The target was a bacterial NAD(+)--rifampin ADP-ribosyltransferase.

Target sequence: MAVTYDNCVHVEGPFYHGTKSVLETGCELVPGYGSNFQRGRVSNHIYFTALVETAAWGAELASALGNSGDRGRIYVVEPLGAFEDDPNVTNKRFPGNPTMSYRTRHSLRVLAELETWQGHAPEVLKSMLDHLAQLGEQGLDVIED

Starting binder sequence: SLREELEEALEEAQEAIREARANPGTDIERVREAAKNLADYVFEFIMMGKEPPGEEVREAFEEYKEIRKAQ

The two are predicted to dock like this:
Amino acid sequence: MAVTYDNCVHVEGPFYHGTKSVLETGCELVPGYGSNFQRGRVSNHIYFTALVETAAWGAELASALGNSGDRGRIYVVEPLGAFEDDPNVTNKRFPGNPTMSYRTRHSLRVLAELETWQGHAPEVLKSMLDHLAQLGEQGLDVIED
Amino acid sequence: SLREELEEALEEAQEAIREARANPGTDIERVREAAKNLADYVFEFIMMGKEPPGEEVREAFEEYKEIRKAQ
Repeated sequence: MAVTYDNCVHVEGPFYHGTKSVLETGCELVPGYGSNFQRGRVSNHIYFTALVETAAWGAELASALGNSGDRGRIYVVEPLGAFEDDPNVTNKRFPGNPTMSYRTRHSLRVLAELETWQGHAPEVLKSMLDHLAQLGEQGLDVIED
Repeated sequence: SLREELEEALEEAQEAIREARANPGTDIERVREAAKNLADYVFEFIMMGKEPPGEEVREAFEEYKEIRKAQ
């Protein structure tokens, strides 16, 4: 298990959630969201980050994989319970949690949409999607949920 | 750096592939392990929002796929 902490409530925000979905301010996001990397799997956690760039990738990749036709959205969110480091990017090839990525079994409150954020050029996004597809074709894309 | 480690993992995968092709009957497991290590670094690049080097990485995975099928 690569999780650093069972309870990270001492980690302060702001926190972000990148998504293909249009969300309403004040709503709660709960686990059970479909996985963007493992089709057909229902997620046991909802994921968020303290870095806008990480959320931007989340929004853009989720939108592209879901064929949304846009680049997605980033929301400022507040975790409503205990949360932990995302084990998929914590203490892997690099020590610590460099993307400041977290997950929770509880919920996130949507506080606001981040109105401006830096996206990626279409060719950069396509290159990343090609890598993800290649990993999936080889069975080398293992996700811990 | 993560990029340097990715490049080293790529070199290791390419060497394992070359050895497997030069020595028929070679255990495919070294090739699989090198491919998995490369895949883990590529995945971390993606999760960190960075673009991994593209063409050689793609070629290594395609070569691994062909060796796996020949088994």

All structures and binding outcomes described here are computed predictions, with no experimental measurement behind them.

Round 1 made the change Val57Ser in the binder's third helix, where the valine had no consistent contact with the target. The variant was predicted to bind worse than the starting sequence, which remained the working design. It could not be placed on the target with confidence, so contacts offered no explanation. Serine is more polar than valine and may have weakened packing within the binder itself.

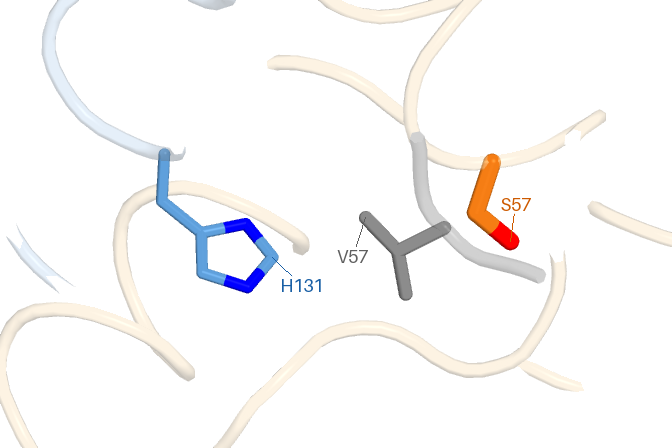
Val57Ser is overlaid on the earlier pose near target His131, with the old side chain in gray, the new one in orange and the target in blue. In every panel, a dashed line is a polar contact in that particular model; the text follows the consensus of the predictions, so the two can differ.

Round 2 tested Ala35Lys in the second helix, at an alanine that just grazed target Leu140. The calculation disfavored the change, and it was dropped. No reliable pose emerged, but a long, charged side chain was plausibly a poor substitute for a methyl group beside a hydrophobic target residue.

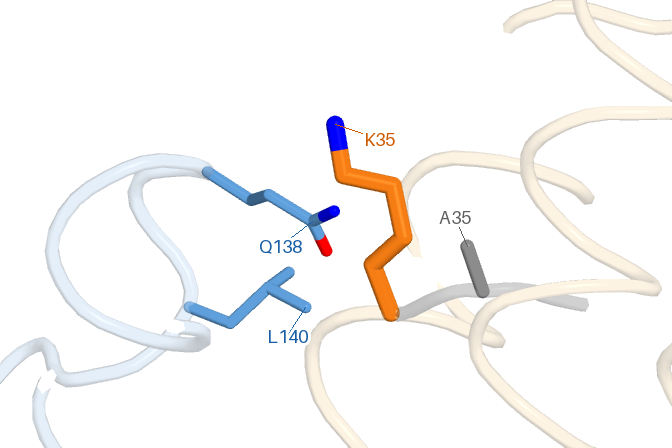
Ala35Lys is shown with target Gln138 and Leu140.

In round 3, Glu51Tyr replaced a binder loop glutamate that made only marginal contact with target Ser127. This variant was predicted to bind worse and was set aside. Its position on the target was uncertain, leaving open whether the lost charge or the added aromatic ring was responsible.

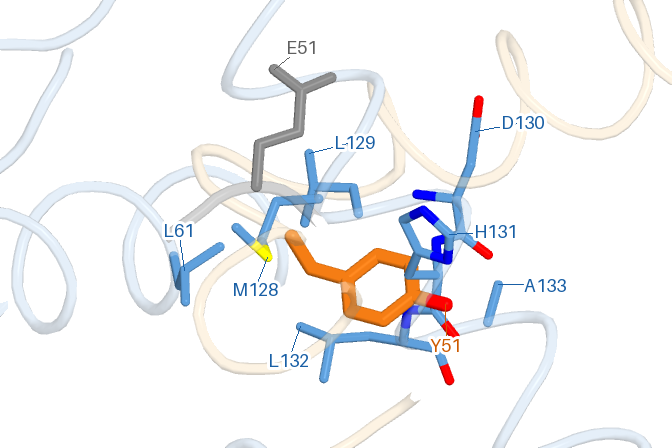
Glu51Tyr is overlaid on the earlier pose, with target residues including Leu61, Met128, His131 and Leu132.

Round 4 made Glu51Ile at the same glutamate, which lightly touched target Ser127. Isoleucine was also disfavored relative to the working design, and again there was no dependable pose. Since both an aromatic and a branched aliphatic replacement fared poorly, the loop may have benefited from a charged, well-solvated residue here.

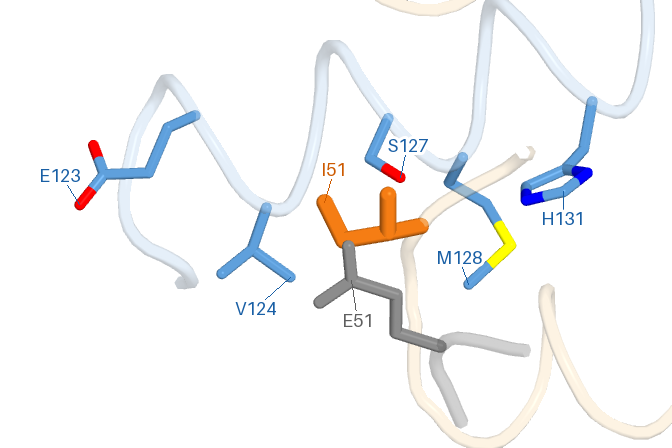
Glu51Ile is overlaid on the earlier pose beside target Glu123, Val124, Ser127, Met128 and His131.

Round 5 introduced Asp40Ala in the second helix, where the aspartate lay against target Arg93 and formed a salt bridge with it. Predicted binding worsened, so the aspartate stayed. The modelled complex was too uncertain to supply new contacts. Alanine cannot pair with the positive charge of arginine, however, and the starting design probably relied on that pairing.

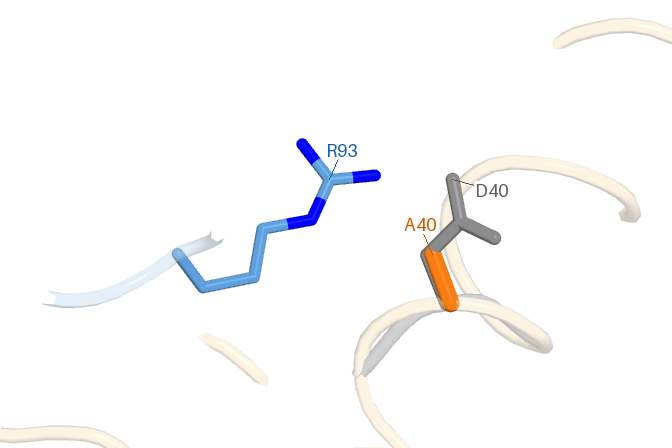
Asp40Ala is overlaid on the earlier pose next to target Arg93.

Round 6 reversed a charge one turn farther along the helix with Glu44Lys. The glutamate had packed against target Lys92 and Arg93 and hydrogen bonded to the backbone of Arg93. The change was favored by the calculation, and this variant became the working design.

The new lysine rested on target Val89. Binder Phe43 also gained contact with Val89, and binder Met47 with target Thr99. In exchange, binder Leu2 left target Phe94, while binder Asn37 lost its hydrogen bond to target Arg93 and Asp40 its packing there. Charge alone would have argued for keeping a glutamate beside basic residues. The likely advantage was that lysine's long hydrocarbon stem suited the nonpolar part of this target loop and let neighboring side chains settle against it.

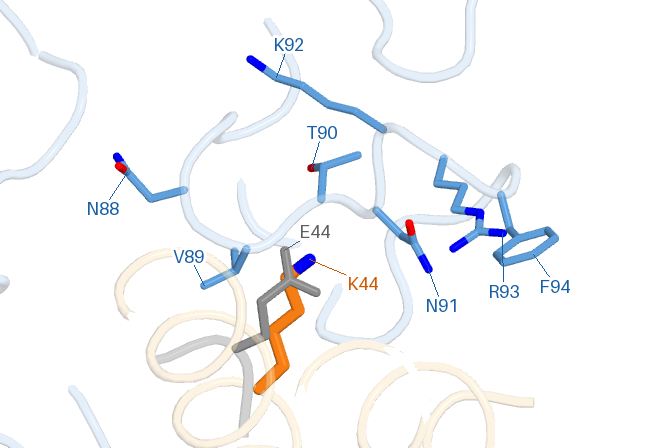
Glu44Lys is shown against the target segment from Asn88 to Phe94.

Round 7 tested Lys36Glu, also in the second helix. The lysine lay along target Leu140 and donated a hydrogen bond to the backbone of target Val142. Predicted binding was about the same, and the change was not kept. The glutamate only brushed Leu140, and the binder shifted. Binder Ala39 and Phe43 gained packing with target Leu140 and Ile143, respectively, and the backbone of binder Ile46 hydrogen bonded to target Trp57. Meanwhile, Ala39 lost its contacts with target His131 and Leu135, and binder Val42 left His131. The gains apparently offset the losses.

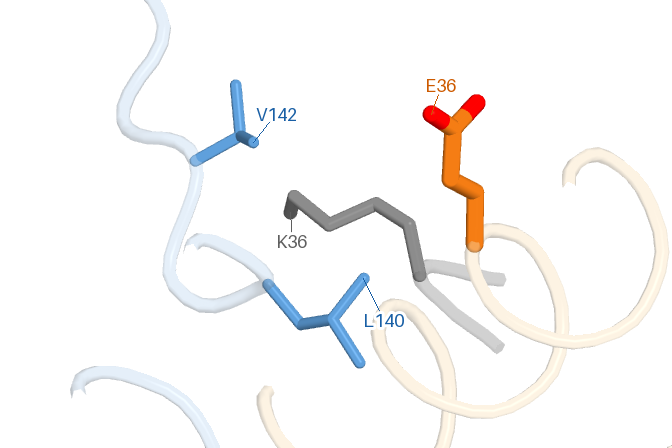
Lys36Glu is shown with target Leu140 and Val142.

In round 8, Lys44Leu replaced the lysine that rested on target Val89. The leucine variant was predicted to bind better and took over as the working design. Leu44 packed against target Pro98, another nonpolar loop residue. The order at this position, leucine above lysine above glutamate, suggested that the site rewarded hydrophobic surface. Lysine offers some along its stem, whereas leucine offers it without a charged tip that needs to stay hydrated.

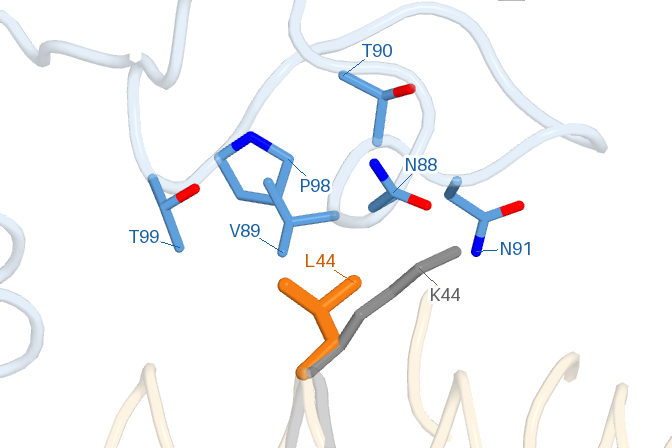
Lys44Leu is shown with target Asn88 through Asn91, Pro98 and Thr99.

Round 9 made Leu2His near the beginning of the first helix, where the leucine no longer had a stable target contact. The calculation showed no clear preference, and leucine was retained. The histidine packed against target Phe94, as did binder Leu44. Binder Lys36 gained packing with target Val142, and binder Lys50 formed a salt bridge with target Glu53, while binder Glu5 lost a hydrogen bond to target Asn91. Added contacts thus did not necessarily improve predicted binding.

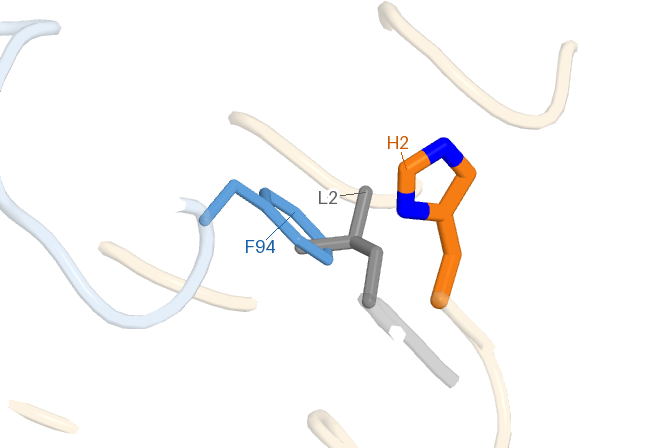
Leu2His is shown near target Phe94, with the earlier binder overlaid on the new pose.

Round 10 shortened a side chain in the second helix with Ile46Val. The isoleucine sat against target Trp57, Met128 and His131. The variant was predicted to bind far worse and was rejected. Valine still reached Trp57 and Met128 but no longer met His131. Both amino acids are hydrophobic and beta-branched, differing by a single methylene group, so the large penalty probably reflected incomplete filling of a snug site on the target's helices.

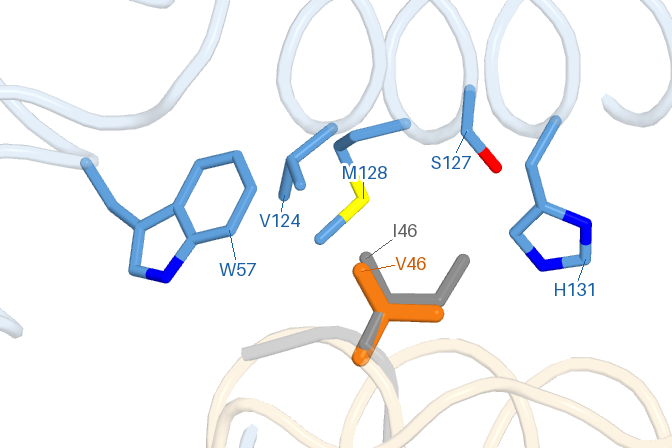
Ile46Val is shown among target Trp57, Val124, Ser127, Met128 and His131.

Round 11 introduced Gly54Pro in the loop leading to the third helix, at a glycine with no persistent target contact. The calculation favored proline, which joined Leu44 in the working design.

The proline made no steady contact either, but the interface changed elsewhere. Binder Tyr41, Met48 and Lys50 gained packing with target Arg93, Thr99 and Glu53, respectively. Hydrogen bonds were lost between binder Glu5 and target Asn91, and between binder Arg68 and the backbone of target Glu137. Glycine permits many backbone conformations and proline few, so a stiffer loop may have held the nearby interface residues in a more suitable arrangement.

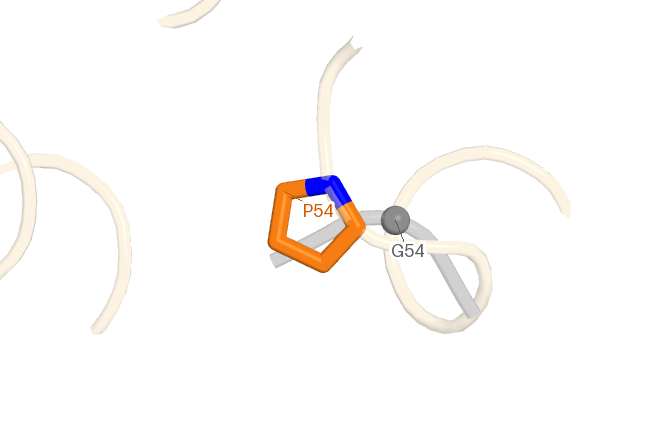
Gly54Pro is shown with no target residue close enough to be drawn.

In round 12, Met48Gln altered a second-helix methionine that packed against target Pro98 and Thr99. The prediction was essentially unchanged, and methionine stayed. Glutamine preserved that packing and added a hydrogen bond to the backbone of Pro98. The new bond may only have repaid the cost of drawing a polar amide out of water.

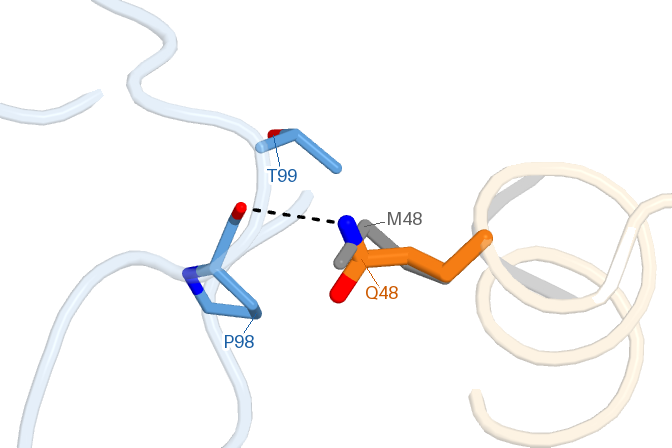
Met48Gln is shown beside target Pro98 and Thr99.

Round 13 tested Arg68Gln in the third helix, where the arginine leaned on target Gln138. The variant came out about level with the working design in the calculation and was not adopted. Glutamine hydrogen bonded to the side chain and backbone of Gln138, while binder Lys50 lost packing with target Glu53 and Val124. These effects may have cancelled, or the new bonds may have been worth little in competition with water.

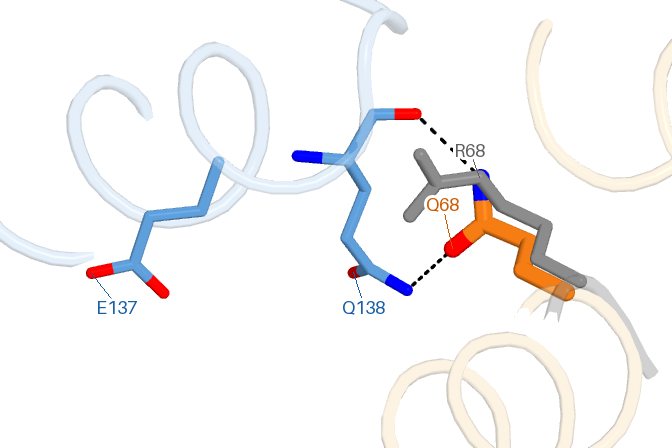
Arg68Gln is shown with target Glu137 and Gln138.

Round 14 made Ala9Glu in the first helix, at an alanine in glancing contact with target Arg93. The change was strongly disfavored by the calculation and was discarded. Glutamate formed no lasting contact with the arginine or any other target residue, and binder Lys50 lost its packing with target Val124. That loss hardly explained so large an effect, since it had also occurred with the neutral Arg68Gln. Possibly the larger, charged side chain disturbed the packing of the binder's own helices.

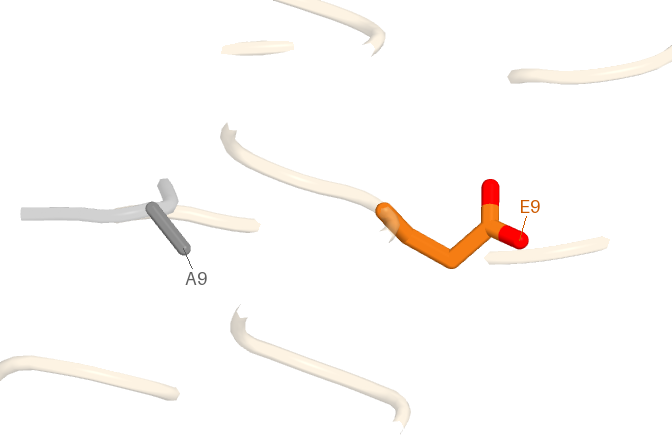
Ala9Glu is shown with the earlier binder overlaid on the new pose and no target residue near enough to be drawn.

In round 15, Glu12Gly removed a first-helix side chain that formed a salt bridge with target Arg93. The variant was predicted to bind about as well as the working design, which was left as it was. Glycine had no regular target contact, and binder Tyr41 also lost its packing with Arg93. This salt bridge appeared dispensable, perhaps because other acidic binder residues lay near the same arginine.

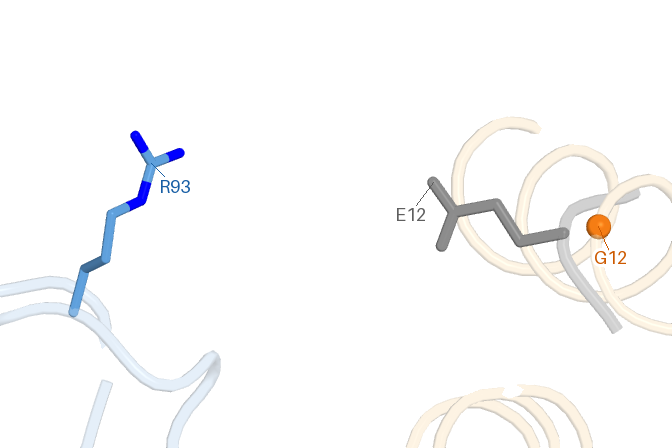
Glu12Gly is shown next to target Arg93.

Round 16 tested Glu5Asp, shortening a first-helix glutamate that lay against target Arg93 and Phe94. The calculation was indifferent to the change, and glutamate was kept. Aspartate made no sustained contact with the target, and binder Lys50 lost its packing with target Val124. The contacts of Glu5 therefore seemed to contribute little.

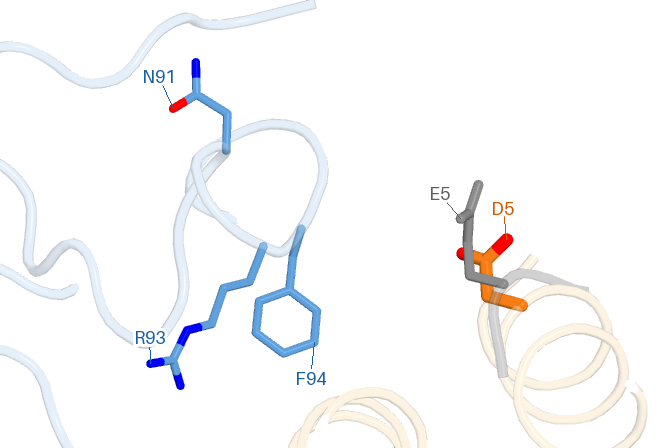
Glu5Asp is shown with target Asn91, Arg93 and Phe94.

The best design overall was the one from round 11, carrying Glu44Leu + Gly54Pro relative to the start. It was predicted to bind far better than the starting design, and its interface was modelled with confidence.

Final binder sequence: SLREELEEALEEAQEAIREARANPGTDIERVREAAKNLADYVFLFIMMGKEPPPEEVREAFEEYKEIRKAQ

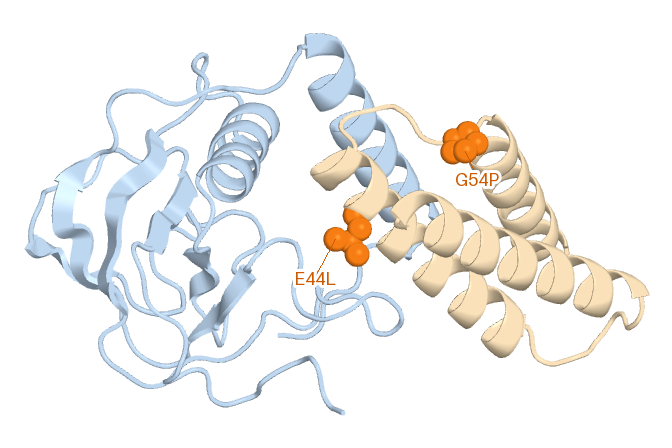
The whole final complex is shown with the target in pale blue, the binder in pale orange and the side chains from Glu44Leu + Gly54Pro as orange spheres.

Taken together, the predictions favored a binder whose second helix presented a closely fitted hydrophobic face. Binder Ile46 sat against target Trp57, Ser127, Met128 and His131, and its full length appeared important. Around it, binder Val42 met target His131, Phe43 met target Val89, Met128 and Leu132, and Met47 met target Trp57 and Thr99, although these positions were never varied. At binder position 44, facing target Val89 in the final model, nonpolar leucine was preferred to either charged residue tried. Position 48 accepted methionine or glutamine against target Pro98 and Thr99. Binder Phe61 and Tyr64, also untested, extended the nonpolar surface over target Leu140, and proline was favored over glycine at loop position 54 without making a steady contact.

The polar contacts around this face were more forgiving, with the single changes at binder positions 5, 12, 36 and 68 making little predicted difference. Removing Asp40 opposite target Arg93 was an exception, though it was tested only in the starting design. The calculations argued most strongly against shortening Ile46 to valine or replacing Ala9 with glutamate, and also against lysine at binder position 35, tyrosine or isoleucine at 51, and serine at 57. They favored keeping the small alanines and the charged loop glutamate, restraining the loop with proline, and meeting the target's nonpolar patches with hydrophobic side chains large enough to fill them.